# Antibody variants against a YtzH-like protein

The binder, an antibody Fv, covers a mostly helical surface of a YtzH-like protein from Bacillaceae, where polar and charged side chains lie among a few nonpolar ones.

Target sequence: MTLNAYNQLNLLSDLLSEQAEDCCGSISEYQQIKRLVQSLMVNKSVDDQYLMQVLPEIYNYGRQGEIAQNLEQHISTNQENINTWLQHIPTSYS

Starting design: VH: QVQLQESGPGLVKPSQTLSLTCSFSGFSLTTPQYGVGWIRQPSGKGLEWLAYILYDDSKYYNPSLKSRLTISKDTSKNQVSLKITSVTAADTAVYFCARMYPNTLDYWGQGTLVTVSS VL: DIQMTQSTSSLSASVGDRVTITCRASQRIDIELAWYQQKPGKAVKLLIYYTTNLQSGVPSRFSGSGSGTDYTLTISSLQQEDFATYFCQQIHSTSLTFGQGTKLEIK

Predicted starting complex, target first:
Amino acid sequence: MTLNAYNQLNLLSDLLSEQAEDCCGSISEYQQIKRLVQSLMVNKSVDDQYLMQVLPEIYNYGRQGEIAQNLEQHISTNQENINTWLQHIPTSYS
Amino acid sequence: QVQLQESGPGLVKPSQTLSLTCSFSGFSLTTPQYGVGWIRQPSGKGLEWLAYILYDDSKYYNPSLKSRLTISKDTSKNQVSLKITSVTAADTAVYFCARMYPNTLDYWGQGTLVTVSS
Amino acid sequence: DIQMTQSTSSLSASVGDRVTITCRASQRIDIELAWYQQKPGKAVKLLIYYTTNLQSGVPSRFSGSGSGTDYTLTISSLQQEDFATYFCQQIHSTSLTFGQGTKLEIK
């Protein structure tokens, strides 16, 4: 895994963690989630096999948040998914 | 197992209303982000999306057909219905329903042929 | 509305060939594109979503690529069961516009 991919995963982790603790993301946060995940998918730069397989689901979360009519419901529906994704994001560069 | 099945009249006379029902199993429209969409295909031609309805009752219609289309769901019966008013021979096609999640049509029914003829 | 164009309506190929099918959007769609396979008498199958991601159960000989307005589906070594019609679909907007389809026929 490259240092750039590691930094992108950390920023993704920060965004997801904040949304799991808060009721509502901003449109710009969801767009940033989409851009980070797009870069990771296109470059195939994620080492964790589970996380690599679910990148499209994280993209879907960002897309739905961008257009959601009820952001509290969007986040609460995805709470278990967000927690699982976060567990697979590395905490240190190696 | 996700399954969808279309049902419809088979034959409809011009100017009448075409009513279609999608019955599905293996998922529910009470689950957030799921939807059901309708697609048709005239013989020997491509796929044309018609309408879709999401879990939250949001409805989207193909703009070229919007004035003639009505989509609705019955969540308790796991059914989605589509009505097309004022049909003509141009509405003769195979009609499909498919599960939508979130923007892709990941499971499709086998389709039902509807012929508009006098 | 976003128009999707598959400029080739029919393509002939032999088993073992590498096949590429193209799709062009009338505006940028930011990788938000899906590919579908249709065979007579069978349910339509989702093959690829978000340009590069294989749906579960799709053979690895299928791959997708592209960005901006230009997208491709590639079959690296054509099998007999791959003779079908292939459709692209933009999933960028709330309209779900399909390309016209490309029929892949046995040579």

All structures and binding changes here are computed predictions, not measurements. Numbering is sequential along each chain. Binder residues are labelled heavy or light, and all others belong to the target.

At the start, light Tyr49 and light Tyr50 cover Pro56, with the latter extending to Tyr59 and Asn60. Light Glu32 pairs with Lys34, heavy Pro102 rests against Asn60 and Gln64, and heavy Pro32 reaches Thr77. Each trial is made from, and compared with, the best design so far, and replacements carry forward only where stated.

1. Tyrosine goes in place of heavy Ser58, which grazes Gln69, and glutamate in place of light Tyr50, which lies against Pro56, Tyr59 and Asn60 and hydrogen-bonds to the last. The variant comes out far behind in the prediction. It has no reliable pose, so its contacts are unknown. Trading a broad ring for a charge may spoil the packing, but either replacement could be responsible.

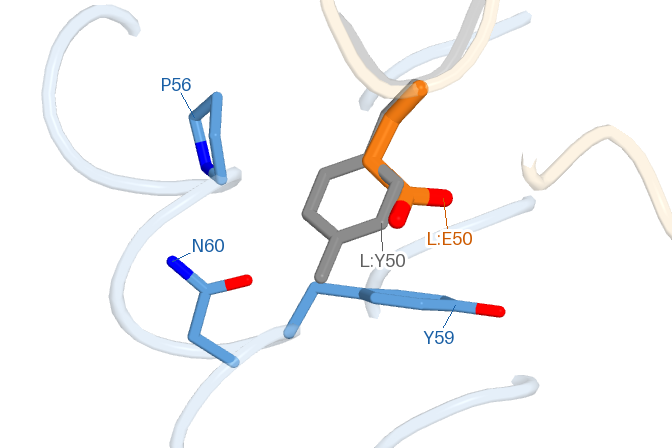
Glutamate (orange) in place of light Tyr50 (gray) near target Pro56, Tyr59 and Asn60 (blue), with the variant laid onto the earlier pose. These views use one predicted model apiece and draw its polar contacts as dashes; the text counts only contacts that most of the models share.

2. Valine goes in place of both heavy Asn103, in marginal contact with Arg63 and Gln64, and light Ile31, which rests on Gln38. Predicted affinity is about the same. Heavy Val103 settles against Arg63 and light Val31 still meets Gln38, suggesting that a smaller branched side chain suffices for that contact.

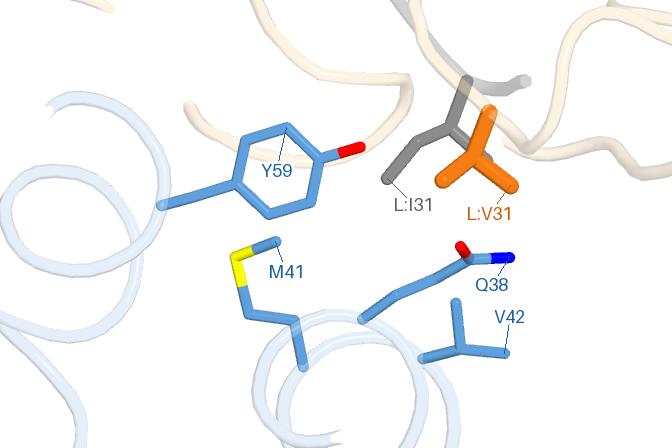
Valine in place of light Ile31, with target Gln38, Met41, Val42 and Tyr59.

3. Aspartate stands in place of heavy Ser58, a CDR-H2 residue that just reaches Gln69. The modelled interaction is essentially unchanged. The aspartate finds no lasting partner, so this edge position probably contributes little.

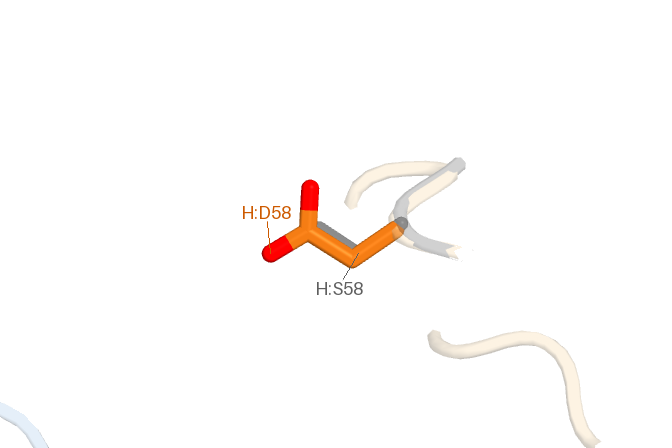
Aspartate in place of heavy Ser58, with the old binder laid onto the new pose.

4. This trial puts valine in place of heavy Pro102, which sits against Asn60 and Gln64, and tyrosine in place of light Glu32, which forms a salt bridge with Lys34 and both packs against and hydrogen-bonds to Tyr59. Predicted affinity decreases sharply. No dependable pose emerges. Losing proline's rigidity or crowding Tyr59 with a ring are both plausible causes.

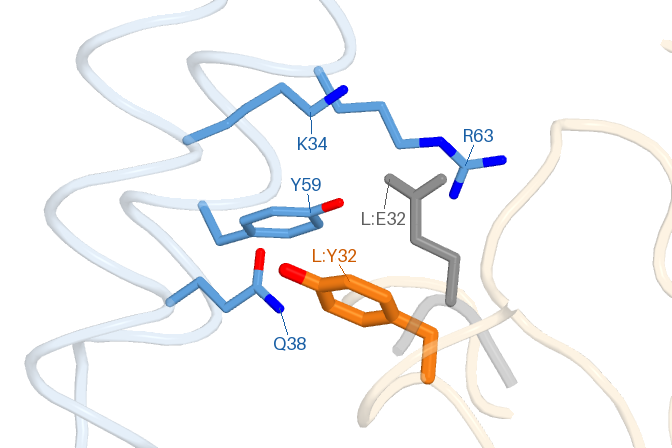
Tyrosine in place of light Glu32, with target Lys34, Gln38, Tyr59 and Arg63.

5. Isoleucine goes in place of heavy Tyr101, which brushes Asn60, and valine in place of light Tyr49, a framework residue lying on Pro56. The pair is predicted to destabilize the complex. The binder's placement becomes uncertain, so contacts offer no explanation, though the smaller side chains may lack the reach of the rings.

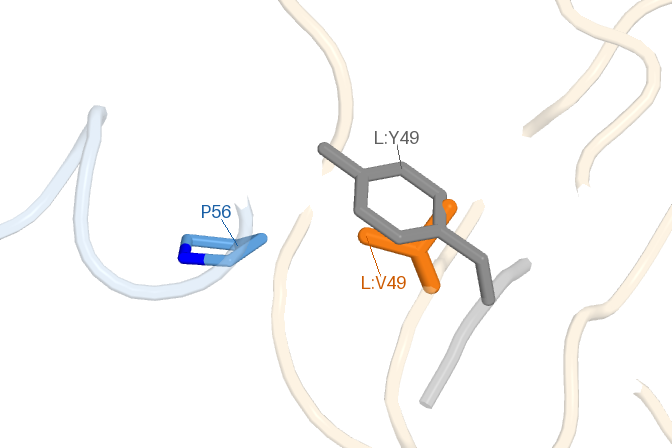
Valine in place of light Tyr49, with target Pro56.

6. Phenylalanine goes in place of heavy Leu105, which has no stable target contact, and aspartate in place of light Glu32, the partner of Lys34 and Tyr59. The modelled interaction gets stronger, and both replacements carry forward. Light Asp32 loses the salt bridge but keeps its hydrogen bond and packing with Tyr59, which light Ile31 now also meets. The shorter acid may let CDR-L1 sit closer, although heavy Phe105, still off the target, could help indirectly.

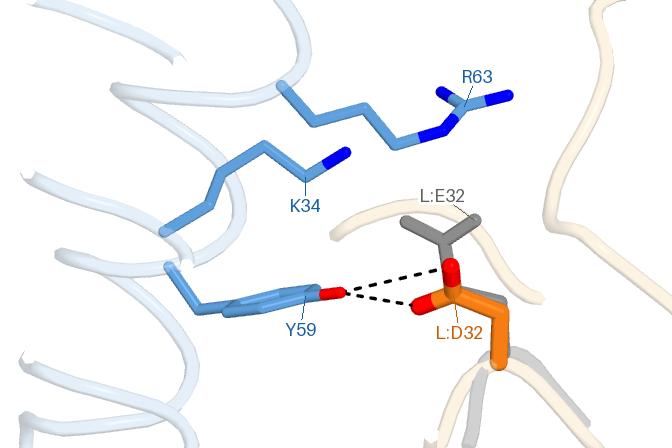
Aspartate in place of light Glu32, with target Lys34, Tyr59 and Arg63.

7. The replacements are tyrosine in place of heavy Pro32, which leans on Thr77, and asparagine in place of heavy Leu54, which skims Gln64. The variant comes out level in the prediction. Heavy Tyr32 lies against Asn81, heavy Asn54 still skims Gln64, and heavy Gln33 gains a hydrogen bond to Asn78. Heavy Tyr55 trades a hydrogen bond to Thr77 for a backbone one to Gln73. Gains and losses appear to cancel.

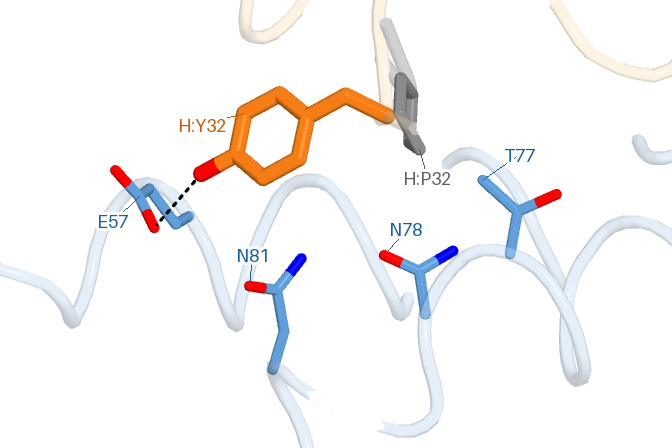
Tyrosine in place of heavy Pro32, with target Glu57, Thr77, Asn78 and Asn81.

8. Leucine goes in place of both light Tyr49, on Pro56, and light Tyr50, on Pro56 and Tyr59. Predicted affinity holds steady. Light Leu49 hardly reaches Pro56, but light Leu50 keeps both contacts and adds Met41. Elsewhere, heavy Tyr55 hydrogen-bonds to His74 and heavy Asp56 meets Gln73. Nonpolar bulk seems able to stand in for the ring at light position 50.

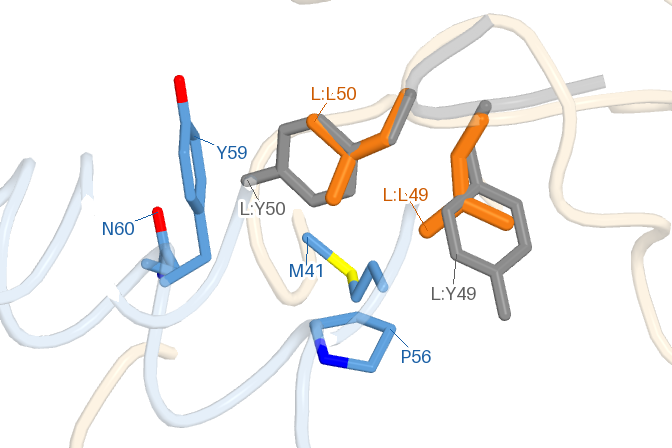
Leucine in place of light Tyr49 and light Tyr50, with target Met41, Pro56, Tyr59 and Asn60.

9. Methionine goes in place of both heavy Tyr34 in CDR-H1 and light Thr51 in CDR-L2, neither in steady contact with the target. The variant is predicted to bind more tightly and becomes the best design so far. Neither methionine engages the target, so contacts do not explain the gain. One or both may adjust how the loops are supported.

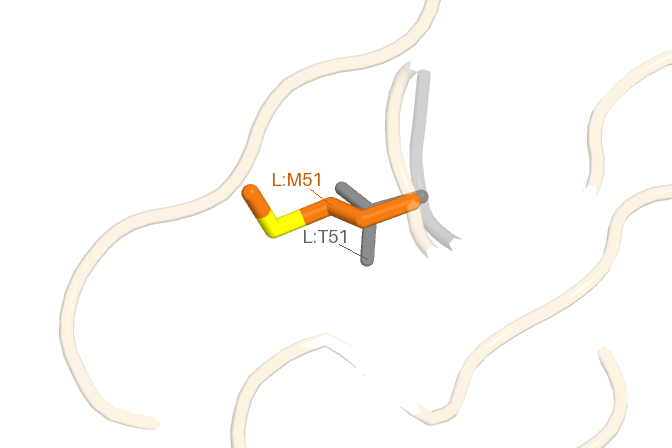
Methionine in place of light Thr51, with no target residue close enough to draw.

10. The single replacement is methionine in place of heavy Tyr60, which rests on Ile67. Predicted affinity decreases. The methionine makes no lasting contact, and the backbone of light Ser93 loses its hydrogen bond to Arg63. A rigid, flat ring probably covers Ile67 better than a flexible chain can.

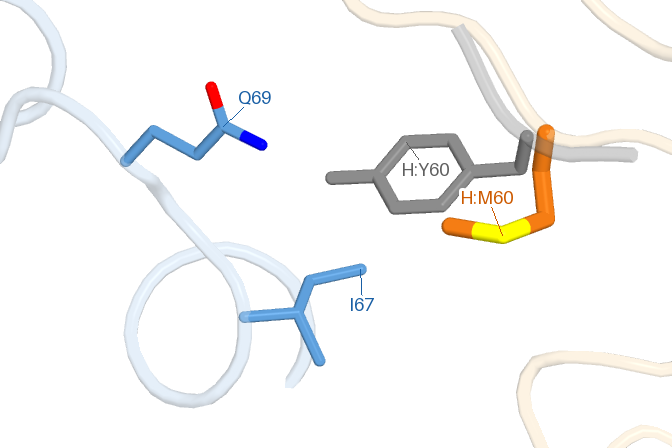
Methionine in place of heavy Tyr60, with target Ile67 and Gln69.

11. Phenylalanine goes in place of heavy Tyr55, on Thr77, and alanine in place of heavy Pro102, which now spans Pro56, Glu57 and Asn60 and hydrogen-bonds to Asn60 through its backbone. The modelled interaction gets weaker. Heavy Phe55 keeps Thr77, but heavy Ala102 retains only Pro56. Heavy Gln33 and heavy Asn103 also lose their packing against Asn60. This points toward the loss of proline, though the missing hydroxyl could contribute.

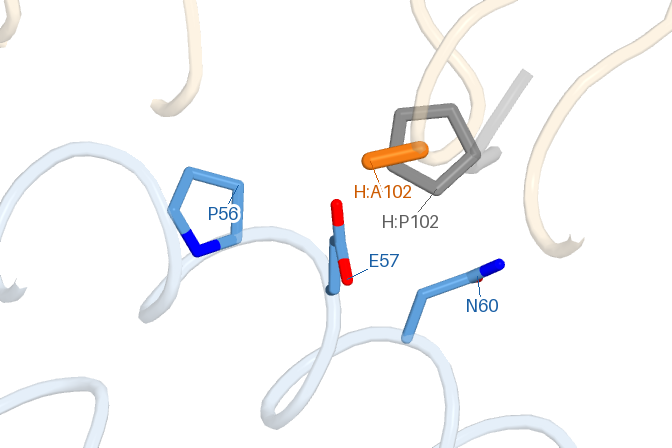
Alanine in place of heavy Pro102, with target Pro56, Glu57 and Asn60.

12. Aspartate stands in place of heavy Leu54, at the fringe of Gln64. The variant comes out behind in the prediction. Contact with Gln64 stays marginal, and light Ser93 loses its backbone hydrogen bond to Arg63. Since the similarly sized asparagine is tolerated in trial 7, the cost may come from partly burying an unpaired charge.

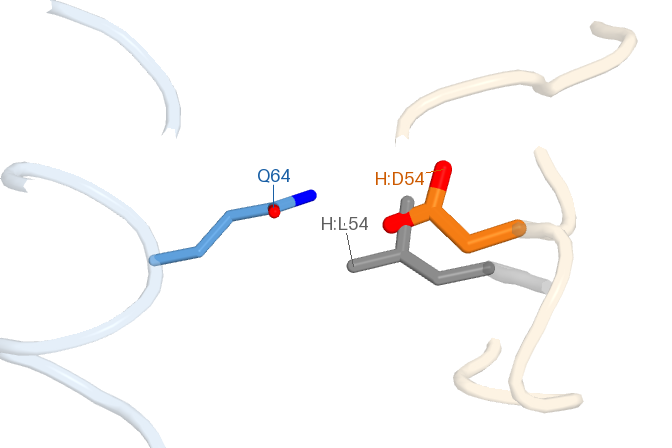
Aspartate in place of heavy Leu54, with target Gln64.

13. This trial puts valine in place of heavy Tyr52, which grazes Arg63 and Ile67, and aspartate in place of light Ser93, whose backbone hydrogen-bonds to Arg63. The variant is predicted to bind more weakly. Heavy Val52 has no steady contact, and light Asp93 only brushes Arg63, forming no salt bridge. An opposite charge nearby is apparently not enough, and the lost ring may matter too.

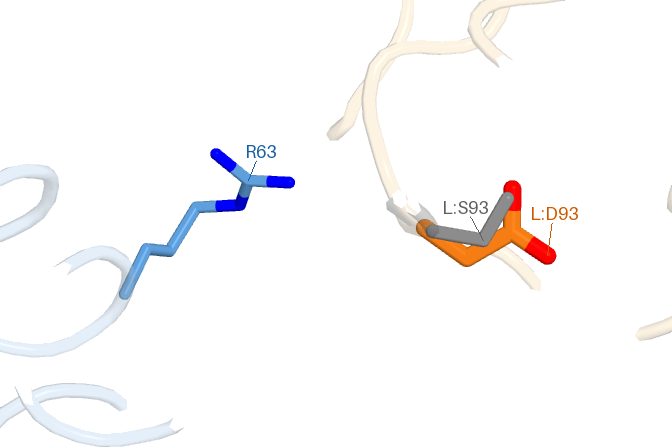
Aspartate in place of light Ser93, with target Arg63.

14. Isoleucine goes in place of heavy Leu54, just touching Gln64, and lysine in place of heavy Tyr55, which lies on Thr77. Together they are predicted to destabilize the complex. Neither new residue holds the target. Light Asp30 gains a salt bridge to Lys34, but light Tyr49 leaves Pro56, and backbone hydrogen bonds to Asn60 and Arg63 disappear. Losing the CDR-H2 contacts may shift the binder as a whole.

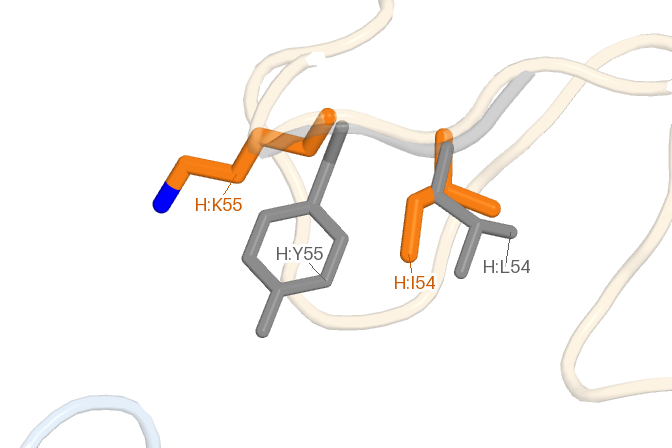
Isoleucine in place of heavy Leu54 and lysine in place of heavy Tyr55, with the old binder laid onto the new pose.

15. Threonine goes in place of light Asp32, which packs against and hydrogen-bonds to Tyr59, and asparagine in place of light Tyr50, which covers Pro56 and Tyr59. The modelled interaction gets much weaker. Light Thr32 keeps the packing without the bond, and light Asn50 scarcely reaches Met41 and Pro56. Both replacements probably loosen the hold around Tyr59, despite a new hydrogen bond to it from light Asp30.

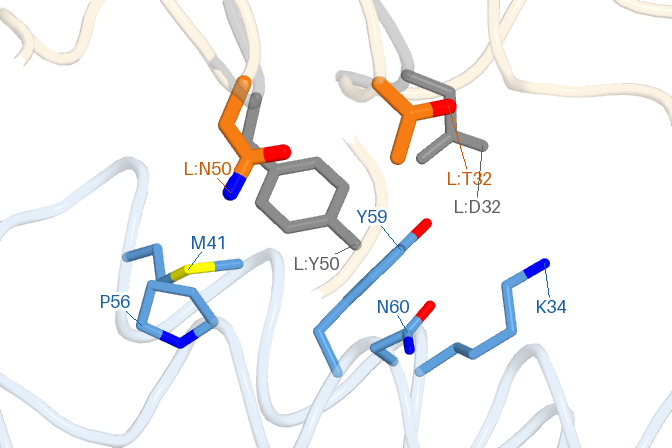
Threonine in place of light Asp32 and asparagine in place of light Tyr50, with target Lys34, Met41, Pro56, Tyr59 and Asn60.

16. Glycine stands in place of heavy Asn103, a CDR-H3 residue now lying against Asn60 and Arg63. Predicted affinity increases greatly, making this the best design so far. The glycine has little contact itself, but light Tyr50 gains a hydrogen bond to Asn60, heavy Leu54 settles on Gln64, and the backbone of heavy Lys59 bonds to Gln69. Heavy Pro102 and light Ser93 give up their backbone bonds to Asn60 and Arg63. Removing the side chain may let the surfaces close together or the loop bend differently, which valine in trial 2 would not allow.

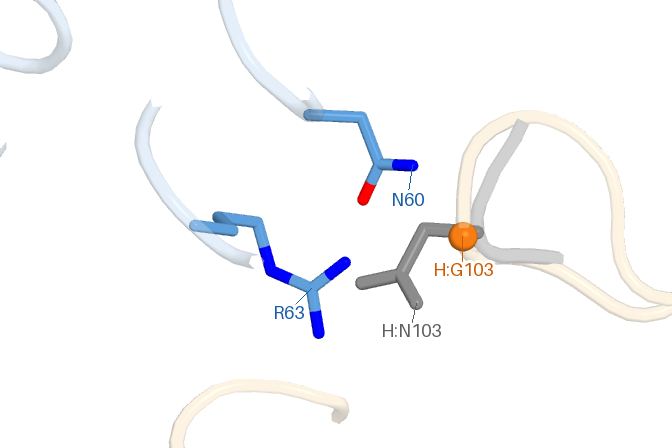
Glycine in place of heavy Asn103, with target Asn60 and Arg63.

17. Serine goes in place of heavy Pro32, now skimming Thr77, Asn78 and Asn81, and glutamine in place of light Tyr50, which covers Pro56, Tyr59 and Arg63 and hydrogen-bonds to Asn60 and Arg63. The pair comes out behind in the prediction. Light Gln50 holds only Pro56, by packing and a hydrogen bond to its backbone, and light Ile91 stops packing against Arg63. New polar links, including heavy Ser32 to Asn81 and light Asp32 to Lys34, seem not to repay the lost ring.

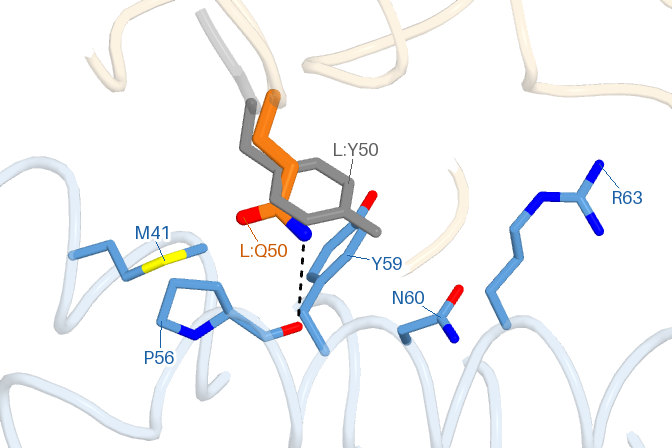
Glutamine in place of light Tyr50, with target Met41, Pro56, Tyr59, Asn60 and Arg63.

18. The replacements are glutamine in place of heavy Leu54, resting on Gln64, and glutamate in place of heavy Tyr101, which lies against Glu57 and hydrogen-bonds to it. The variant is predicted to bind more weakly. Heavy Gln54 only grazes Gln64, and heavy Glu101 brings its negative charge close to Glu57. Repulsion and lost packing probably outweigh a new contact between heavy Gln33 and Tyr61.

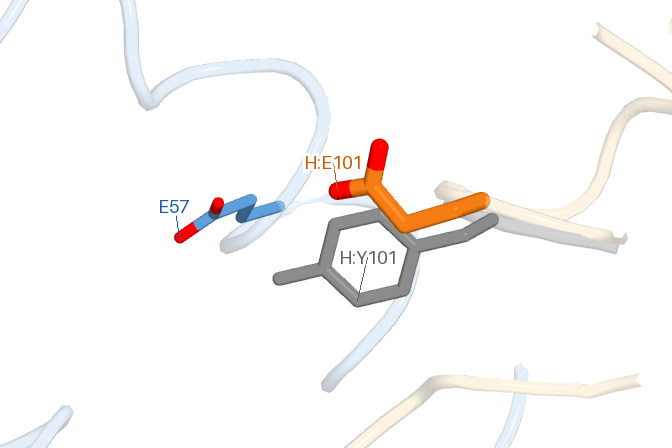
Glutamate in place of heavy Tyr101, with target Glu57.

The best design overall is that of trial 16, which comes out far ahead of the start in the prediction and has a confidently modelled interface. It carries heavy Met34, heavy Gly103, heavy Phe105, light Asp32 and light Met51.

Final design: VH: QVQLQESGPGLVKPSQTLSLTCSFSGFSLTTPQMGVGWIRQPSGKGLEWLAYILYDDSKYYNPSLKSRLTISKDTSKNQVSLKITSVTAADTAVYFCARMYPGTFDYWGQGTLVTVSS VL: DIQMTQSTSSLSASVGDRVTITCRASQRIDIDLAWYQQKPGKAVKLLIYYMTNLQSGVPSRFSGSGSGTDYTLTISSLQQEDFATYFCQQIHSTSLTFGQGTKLEIK

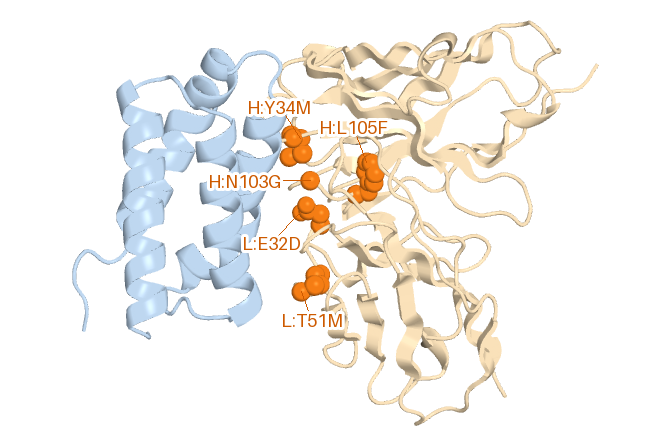
The whole final complex, with the target pale blue, the binder pale orange and side chains that differ from the start as orange spheres.

The predictions favor a binder that fits closely over the helical stretch from Pro56 to Ile67. Light position 50 suits a large aromatic or nonpolar side chain: tyrosine supplies packing and hydrogen bonds, and leucine is tolerated. Light Asp32 hydrogen-bonds to Tyr59 and needs no salt bridge to Lys34. In CDR-H3, the favored arrangement is heavy Tyr101 against Glu57, heavy Pro102 across Pro56, Glu57 and Asn60, and glycine at heavy position 103, the only gain traced to a single replacement.

Around this center, heavy Gln33 hydrogen-bonds along the helix, heavy Leu54 meets Gln64, heavy Tyr55 holds Thr77 and Asn78, light Ile91 engages Arg63, and heavy Tyr60 and light Thr94 cover Ile67. The two methionines and heavy Phe105 belong to favored pairs, but their individual worth is unknown.

The predictions disfavor methionine at heavy position 60 and aspartate at heavy position 54, each tested alone. On the less certain evidence of paired replacements, they also argue against an acid or amide at light position 50, an acid facing Glu57, and giving up heavy Pro102. In these models, added polar contacts generally do not make up for lost packing.